# Designing a minibinder against a Cx9C domain protein

A phenylalanine ring sits on one helix of this target, in a site that mixes greasy side chains with charged and polar ones. The target is the IMS import disulfide relay-system CHCH-CHCH-like Cx9C domain-containing protein from Metakinetoplastina, possibly just one domain of it.

Target sequence: MSSDSAQASNENMQLLLTKLMTDRFCAHEASDLDACIQNFVPQHIDGSYVDQSLQRRGMKKCEPYQDVARKCMSDDKKQNAIFRAAAKVPQCRQEQRVLEKCQRQHGRDCEKEALELIYCGMVHLVQRQKKAAASGAPLE

Starting binder, 65 residues: MTIEEFEKLMKELQEKVENGEMSEEEVKKVFEEHYKEAKKLGNPKVRFIKIRMEFFLKLISLKNQ

Folding the sequences together gives this model.
Amino acid sequence: MSSDSAQASNENMQLLLTKLMTDRFCAHEASDLDACIQNFVPQHIDGSYVDQSLQRRGMKKCEPYQDVARKCMSDDKKQNAIFRAAAKVPQCRQEQRVLEKCQRQHGRDCEKEALELIYCGMVHLVQRQKKAAASGAPLE
Amino acid sequence: MTIEEFEKLMKELQEKVENGEMSEEEVKKVFEEHYKEAKKLGNPKVRFIKIRMEFFLKLISLKNQ
Repeated sequence: MSSDSAQASNENMQLLLTKLMTDRFCAHEASDLDACIQNFVPQHIDGSYVDQSLQRRGMKKCEPYQDVARKCMSDDKKQNAIFRAAAKVPQCRQEQRVLEKCQRQHGRDCEKEALELIYCGMVHLVQRQKKAAASGAPLE
Repeated sequence: MTIEEFEKLMKELQEKVENGEMSEEEVKKVFEEHYKEAKKLGNPKVRFIKIRMEFFLKLISLKNQ
């Protein structure tokens, strides 16, 4: 069966793009929002009851931070930089060739091939970032 | 339509949902209608624009939680 189950695929793409946008471009904005949430939004930690009314009020206090983070996360130039990097990942050479073949067939819909390439590329970019973070972690 | 026109459409729809002029559902419907035509270009950037629009709508949806 094809991967036309768009919801699961879309959720994975959104998670990858969220992490890449945050780590590469929007770390300060995400950190400020996280700090606001930690200060004002009660969180469920150990199965304890959490009052939803207090959570909603806390999130309202953090709306300016949400707005700033959202604008950073939706920046066109930053998003396109990620897609350009993902399209060039060496581990995705087969996906690159498949897309190139599809593009040579004028008028053909290459939606699936483009999606597979970007998904492959973003997966490896996230893995590369995890390895860099692990190697750059304090050797305390 | 060109890929530049399709991207401009996406940005216009994003502005309309942010300013309350259109609902998320209205924007999704209009975007998908134009996406069907834009895919005929065969340009992979059209799929990337769709990914960006879906991501934007998710961010808007999270704001309303």

All structures and outcomes here come from computed predictions, with no binding measured. Each mutant is made by editing the binder that is the running best, and is compared with it.

## 1. What does F55W do?

F55W makes the binder much less likely to bind, by the model. Phe55, on the binder's third helix, rests against the target's Gln14, Leu17, Thr18 and Met73. The mutant has no reliable predicted placement, so tryptophan's larger ring may not fit there.

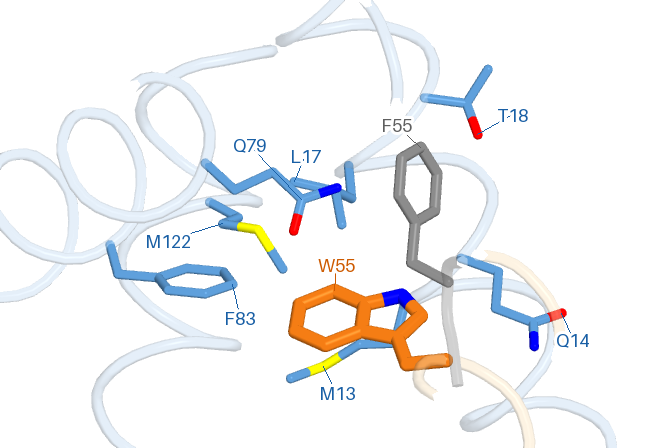
F55W near the target's Gln14, Leu17 and Thr18, with the old side chain gray, the new one orange and target residues blue. Each close-up shows one of several predicted models, with close polar atoms joined by dashes; the text goes by what most predictions agree on, which may be fewer bonds.

## 2. How do I51L and E54S fare together?

The model finds this mutant far less likely to bind. On the binder's third helix, Ile51 meets the target's Phe83, while Glu54 only grazes its Asn10 and Gln14. The mutant cannot be placed with confidence, and either edit could be responsible.

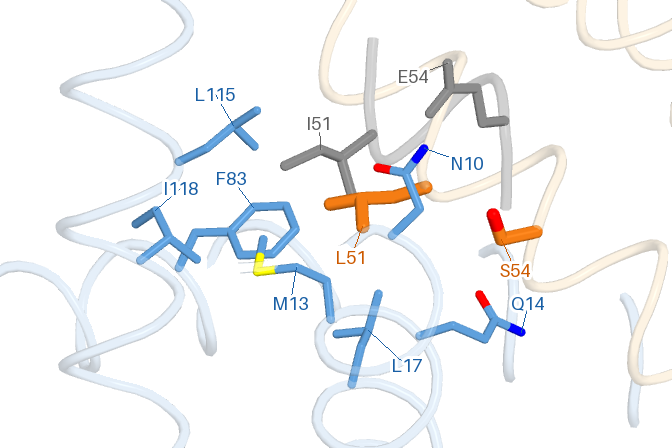
I51L and E54S near the target's Asn10, Gln14 and Phe83.

## 3. What comes of F48K?

Binding becomes much less likely in the model. Phe48, also on the binder's third helix, lies against the target's Phe83, Ala114 and Ile118. Lysine yields no dependable pose, plausibly because it brings a charge into a hydrophobic patch.

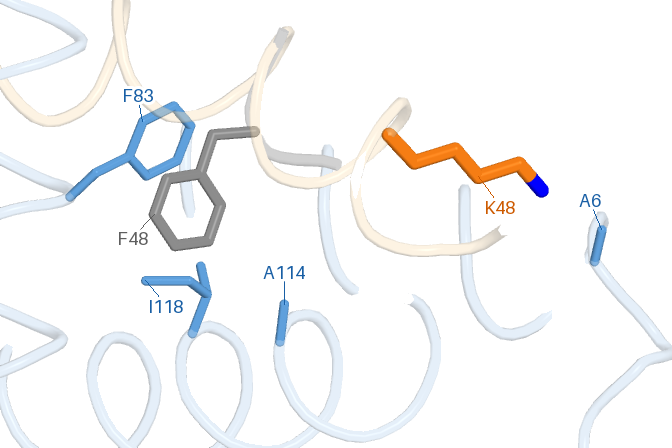
F48K, laid onto the earlier pose, near the target's Phe83, Ala114 and Ile118.

## 4. What about F48L with K58Q?

By the model, the pair is far less likely to bind. Leucine keeps binder position 48 hydrophobic but shrinks it, and glutamine removes the charge of the binder's Lys58, which leans on the target's Gln14. The pose becomes uncertain, and the two effects cannot be separated.

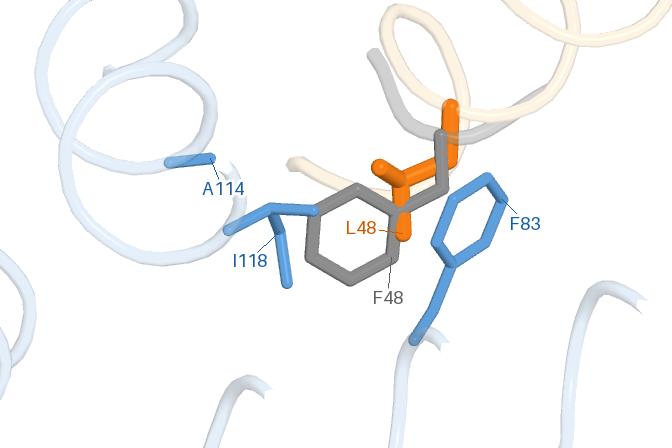
F48L near the target's Phe83, Ala114 and Ile118.

## 5. What happens with K63D?

This mutant is predicted to be much less likely to bind. Lys63, at the end of the binder's third helix, forms a salt bridge with the target's Asp67, though it also lies near the target's positive Arg70. No trustworthy pose emerges; a short acid may be repelled by that aspartate.

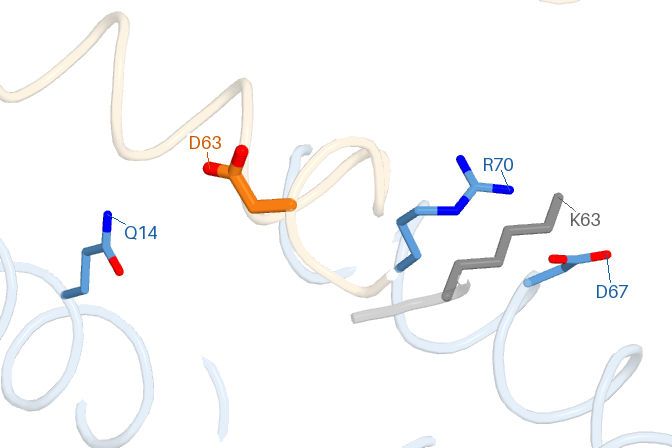
K63D, laid onto the earlier pose, near the target's Asp67 and Arg70.

## 6. How does F48W fare?

F48W leaves the binder far less likely to bind, by the model, and without a settled pose. Tryptophan is aromatic like the residue it replaces, so the trouble may be its bulk between the target's Phe83, Ala114 and Ile118.

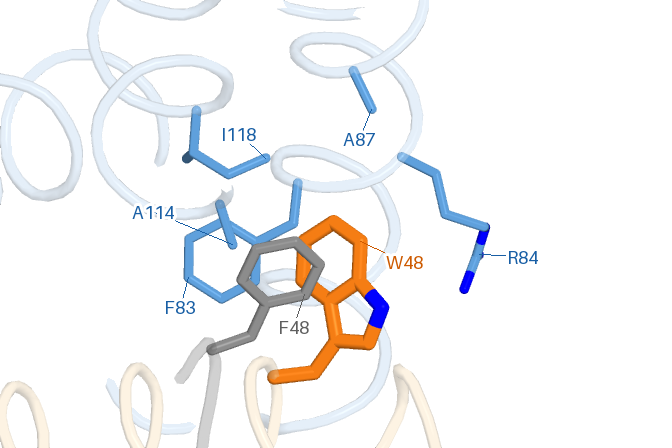
F48W near the target's Phe83, Ala114 and Ile118.

## 7. What do K11R and K50D do together?

The modelled likelihood of binding falls steeply. Lys11, on the binder's first helix, makes a salt bridge with the target's Asp76, while the binder's Lys50 has no lasting target contact. Arginine keeps the charge for that bridge, so the old contacts do not explain why the pose becomes unreliable.

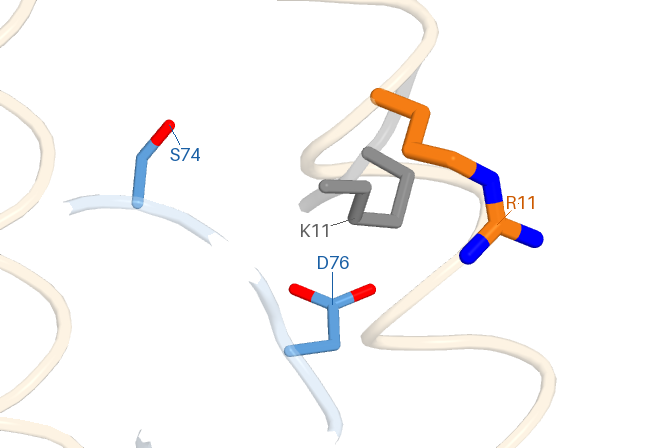
K11R, laid onto the earlier pose, near the target's Ser74 and Asp76.

## 8. What comes of I51F?

I51F is more likely to bind, by the model, and becomes the running best. The binder's isoleucine met only the target's Phe83; the new ring keeps that contact and reaches the target's Met13, Gln14 and Leu17. It probably fills spare hydrophobic space, outweighing a lost contact between the binder's Arg47 and the target's Ala114.

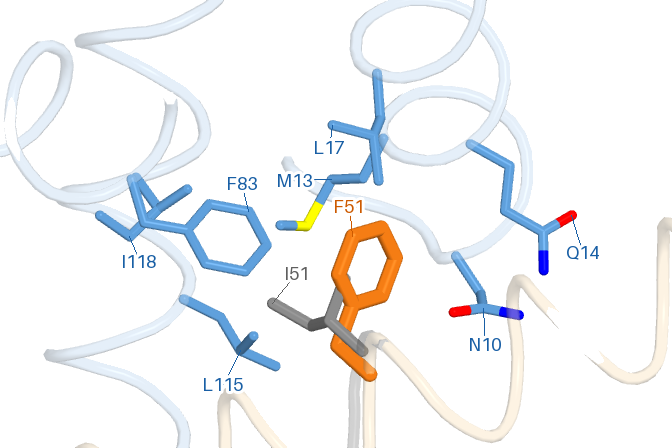
I51F near the target's Met13, Gln14, Leu17 and Phe83.

## 9. What does R52Y do?

The model rates this mutant much less likely to bind. Arg52, midway along the binder's third helix, forms a salt bridge with the target's Asp76, hydrogen-bonds to its Gln79 and Asn80, and lies against its Phe83. Tyrosine gives no reliable pose, perhaps because it lacks arginine's charge and flexible reach.

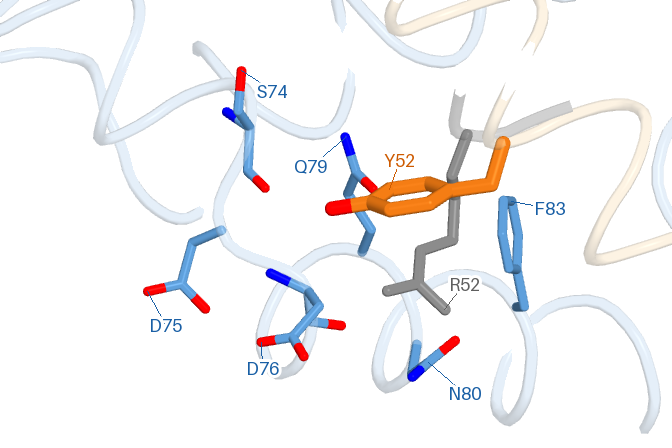
R52Y, laid onto the earlier pose, near the target's Asp76, Gln79, Asn80 and Phe83.

## 10. What happens with E54H?

Predicted binding becomes far less likely. The binder's Glu54 merely brushes the target's Asn10 and Gln14, yet with histidine the binder cannot be placed confidently. Such light contacts do not account for so large an effect.

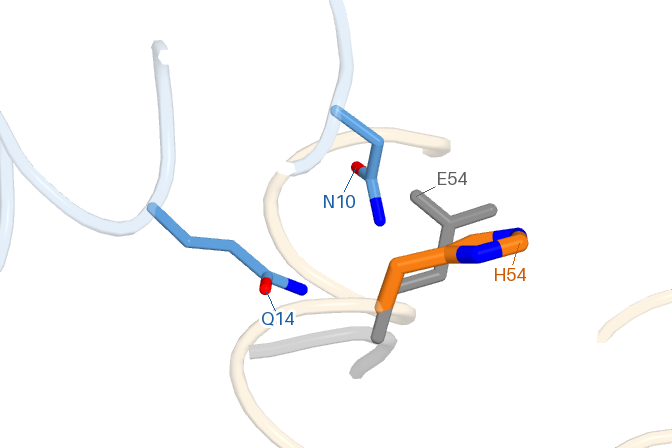
E54H, laid onto the earlier pose, near the target's Asn10 and Gln14.

## 11. How do R52E and K63E fare together?

Together they are much less likely to bind, by the model. Both edits turn a positive binder residue negative, and each of those residues had paired with a target aspartate, Asp76 and Asp67 respectively. Repulsion could explain the uncertain pose, though neither edit is isolated.

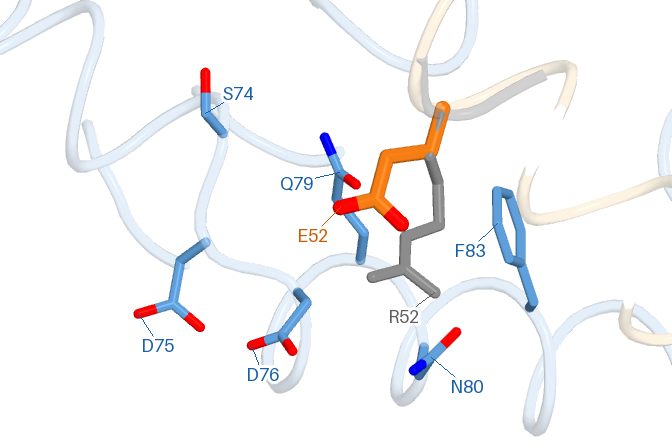
R52E, laid onto the earlier pose, near the target's Asp76, Gln79 and Asn80.

## 12. What about R52K with F55T?

This mutant comes out far less likely to bind in the model. The binder's Lys52 keeps the salt bridge to the target's Asp76 and the hydrogen bond to its Asn80, but not the one to Gln79. The binder's Thr55 only skims the target's Gln14 and Leu17, losing Thr18 and Met73. Losing the ring looks the likelier cause, though both edits may contribute.

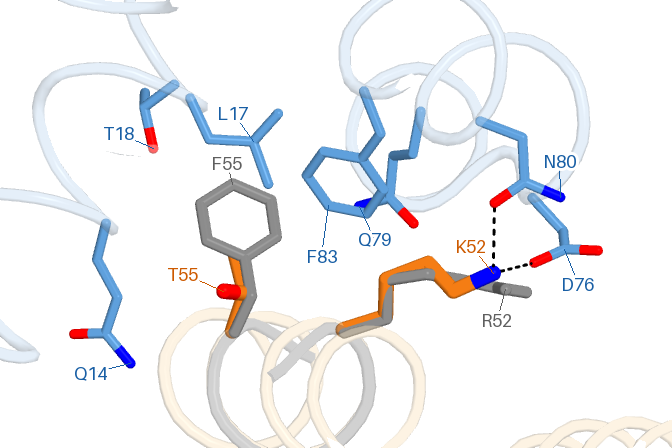
R52K and F55T near the target's Gln14, Leu17, Asp76 and Asn80.

## 13. What do F55R and K63T do together?

By the model, binding is much less likely. Arginine puts a charge where the binder's ring met the target's Leu17 and Met73, and threonine cannot form a salt bridge with the target's Asp67. With no dependable pose, the share of each edit is unknown.

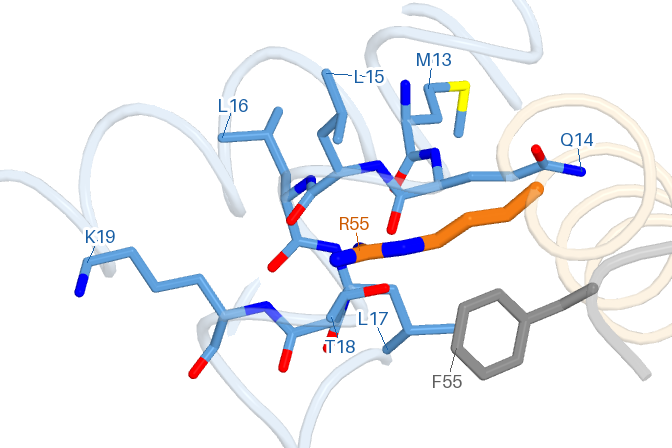
F55R, laid onto the earlier pose, near the target's Gln14, Leu17 and Thr18.

## 14. What comes of F55Y with K63R?

The mutant is less likely to bind, by the model. The binder's Tyr55 hydrogen-bonds to the target's Thr18 but loses its Met73. The binder's Arg63 keeps the bridge to the target's Asp67 and adds one to its Glu63, while staying near its like-charged Arg70.

Elsewhere, the binder's Lys39 loses a salt bridge to the target's Asp109, and the binder's Arg52 loses its hydrogen bond to Gln79. The new polar contacts apparently do not repay these losses.

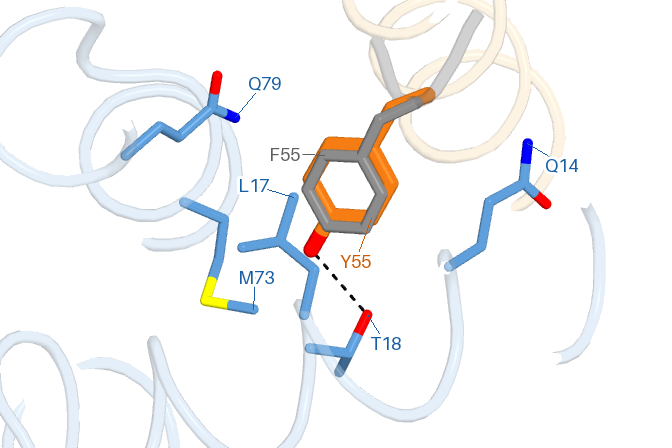
F55Y near the target's Leu17, Thr18 and Met73.

## 15. How does F55L fare?

The model makes F55L far less likely to bind and cannot settle on a pose. Leucine is hydrophobic, but may be too small to span the target's Gln14, Leu17, Thr18 and Met73. Since tryptophan also does poorly, this spot seems to select for shape as well as greasiness.

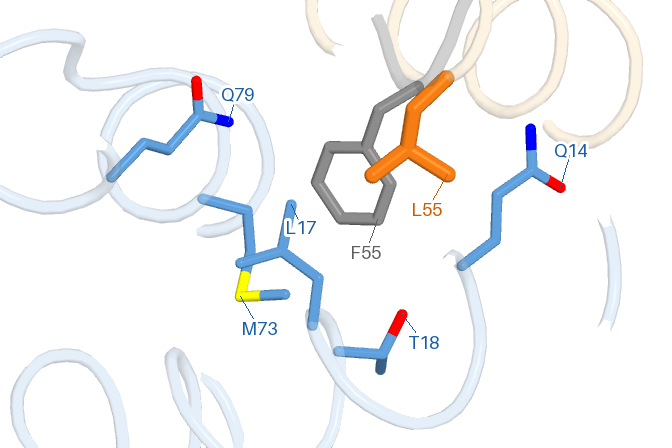
F55L, laid onto the earlier pose, near the target's Leu17, Thr18 and Met73.

## 16. What does K58T do?

K58T is much less likely to bind, by the model. The binder's Thr58 still touches the target's Gln14 and even hydrogen-bonds to it, but the binder's Phe55 loses the target's Thr18. The short, branched side chain may disturb its helix, although the contacts hardly explain the size of the drop.

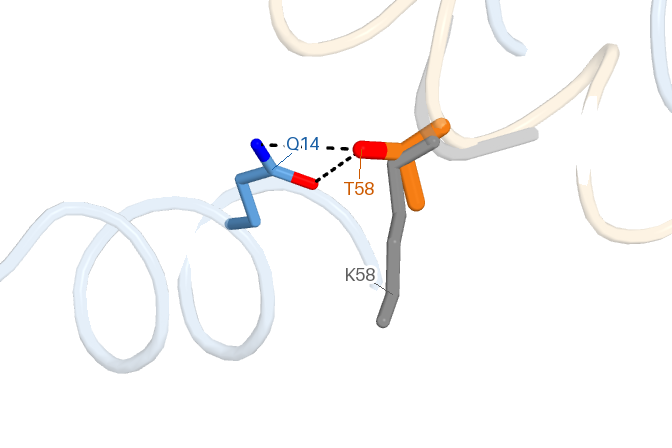
K58T beside the target's Gln14.

## 17. What happens with K39R and K63Q?

This mutant is more likely to bind, by the model, and both edits enter the running best. Arg39, on the binder's second helix, keeps the salt bridges to the target's Asp109 and Glu111. The binder's Gln63 trades a salt bridge for hydrogen bonds to the target's Asp67 and Arg70, and touches its Gln66.

A neutral amide can partner both charges without repulsion, which may help, but neither edit is tested alone. Meanwhile, the binder's Phe48 gains the target's Leu115, and the binder's Arg52 loses its hydrogen bond to Gln79.

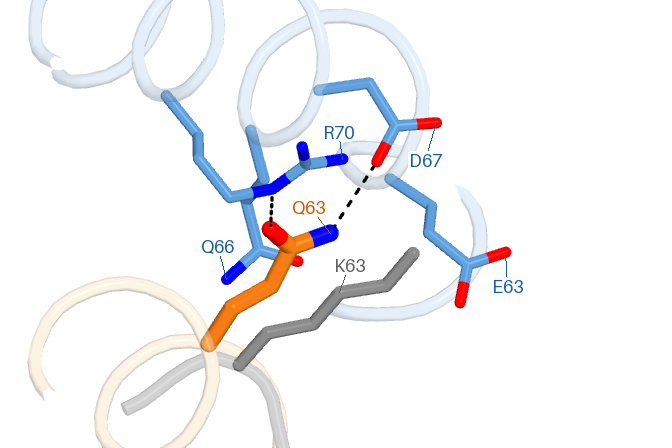
K63Q near the target's Gln66, Asp67 and Arg70.

## 18. What comes of F48L alone?

Binding becomes more likely in the model, so F48L is carried forward. In the design being edited, the binder's Phe48 meets the target's Ala114, Leu115 and Ile118; leucine instead meets Phe83 and Ile118. The binder's Arg52 regains its hydrogen bond to the target's Gln79.

The same edit fared poorly alongside K58Q. That partner may have been the problem, or leucine may fit better now that the binder carries the bulky Phe51 nearby.

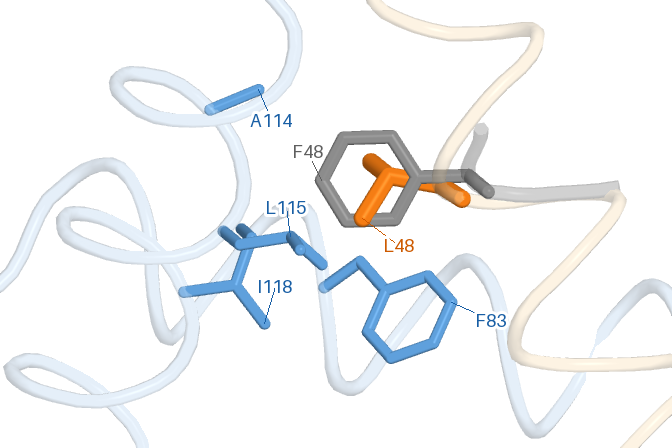
F48L near the target's Phe83, Ala114, Leu115 and Ile118.

## 19. How do E18N and E54D fare together?

The pair is far less likely to bind, by the model. Glu18, on the binder's first helix, had a salt bridge with the target's Arg70; asparagine instead meets the target's Met59 and Gln66. The binder's Asp54 hydrogen-bonds to the target's Asn10.

The whole binder shifts, its Lys11 leaving the target's Asp76 for Asp67. Losing the Glu18 bridge may free it to slide, but the other edit could also matter.

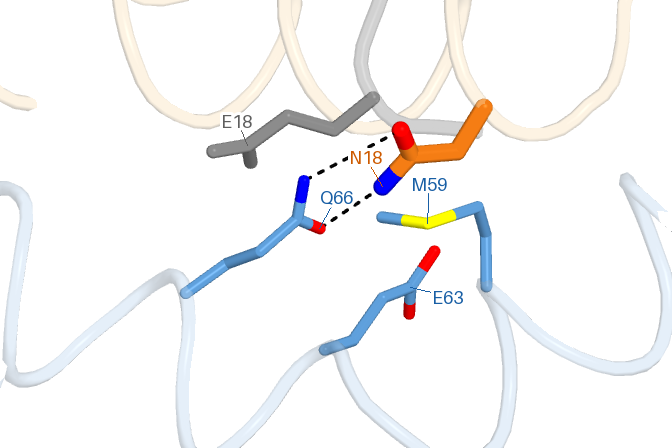
E18N, with the old binder laid onto the new pose, near the target's Met59, Glu63 and Gln66.

## What this target wants

The best design carries K39R, F48L, I51F and K63Q. By the model it is far more likely to bind than the start, and its interface is predicted with confidence.

Final sequence: MTIEEFEKLMKELQEKVENGEMSEEEVKKVFEEHYKEARKLGNPKVRLIKFRMEFFLKLISLQNQ

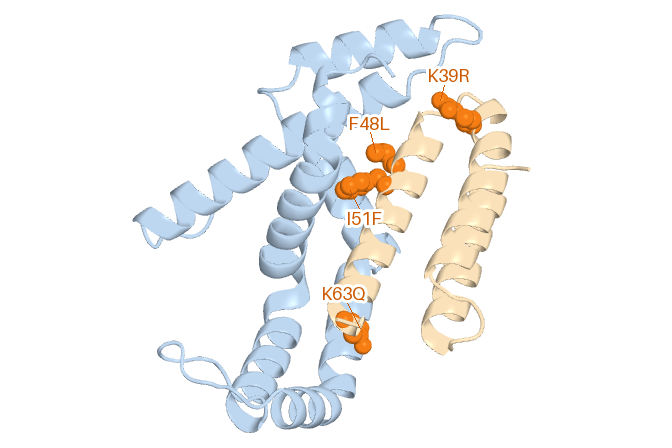
The final complex, with the target pale blue, the binder pale orange and side chains that differ from the start as orange spheres.

The predictions favor a closely fitted hydrophobic strip on the binder's third helix. Phenylalanine at 51 spans the target's Met13, Leu17 and Phe83, and phenylalanine at 55 covers its Leu17, Thr18 and Met73. Alongside these, leucine at 48 suits the target's Phe83 and Ile118.

Around that strip, they favor complementary charges: the binder's Arg52 and Lys11 facing the target's Asp76, Arg39 facing Asp109 and Glu111, and Glu18 facing Arg70. The binder's neutral Gln63 sits between the target's Asp67 and Arg70, though its benefit is seen only together with Arg39.

The predictions disfavor tryptophan at binder positions 48 and 55, lysine at 48, leucine at 55, tyrosine at 52 and acids facing the target's aspartates. They also favor keeping the binder's Glu54 and Lys58, since every mutant that changes either is much less likely to bind in the model, despite their modest contacts.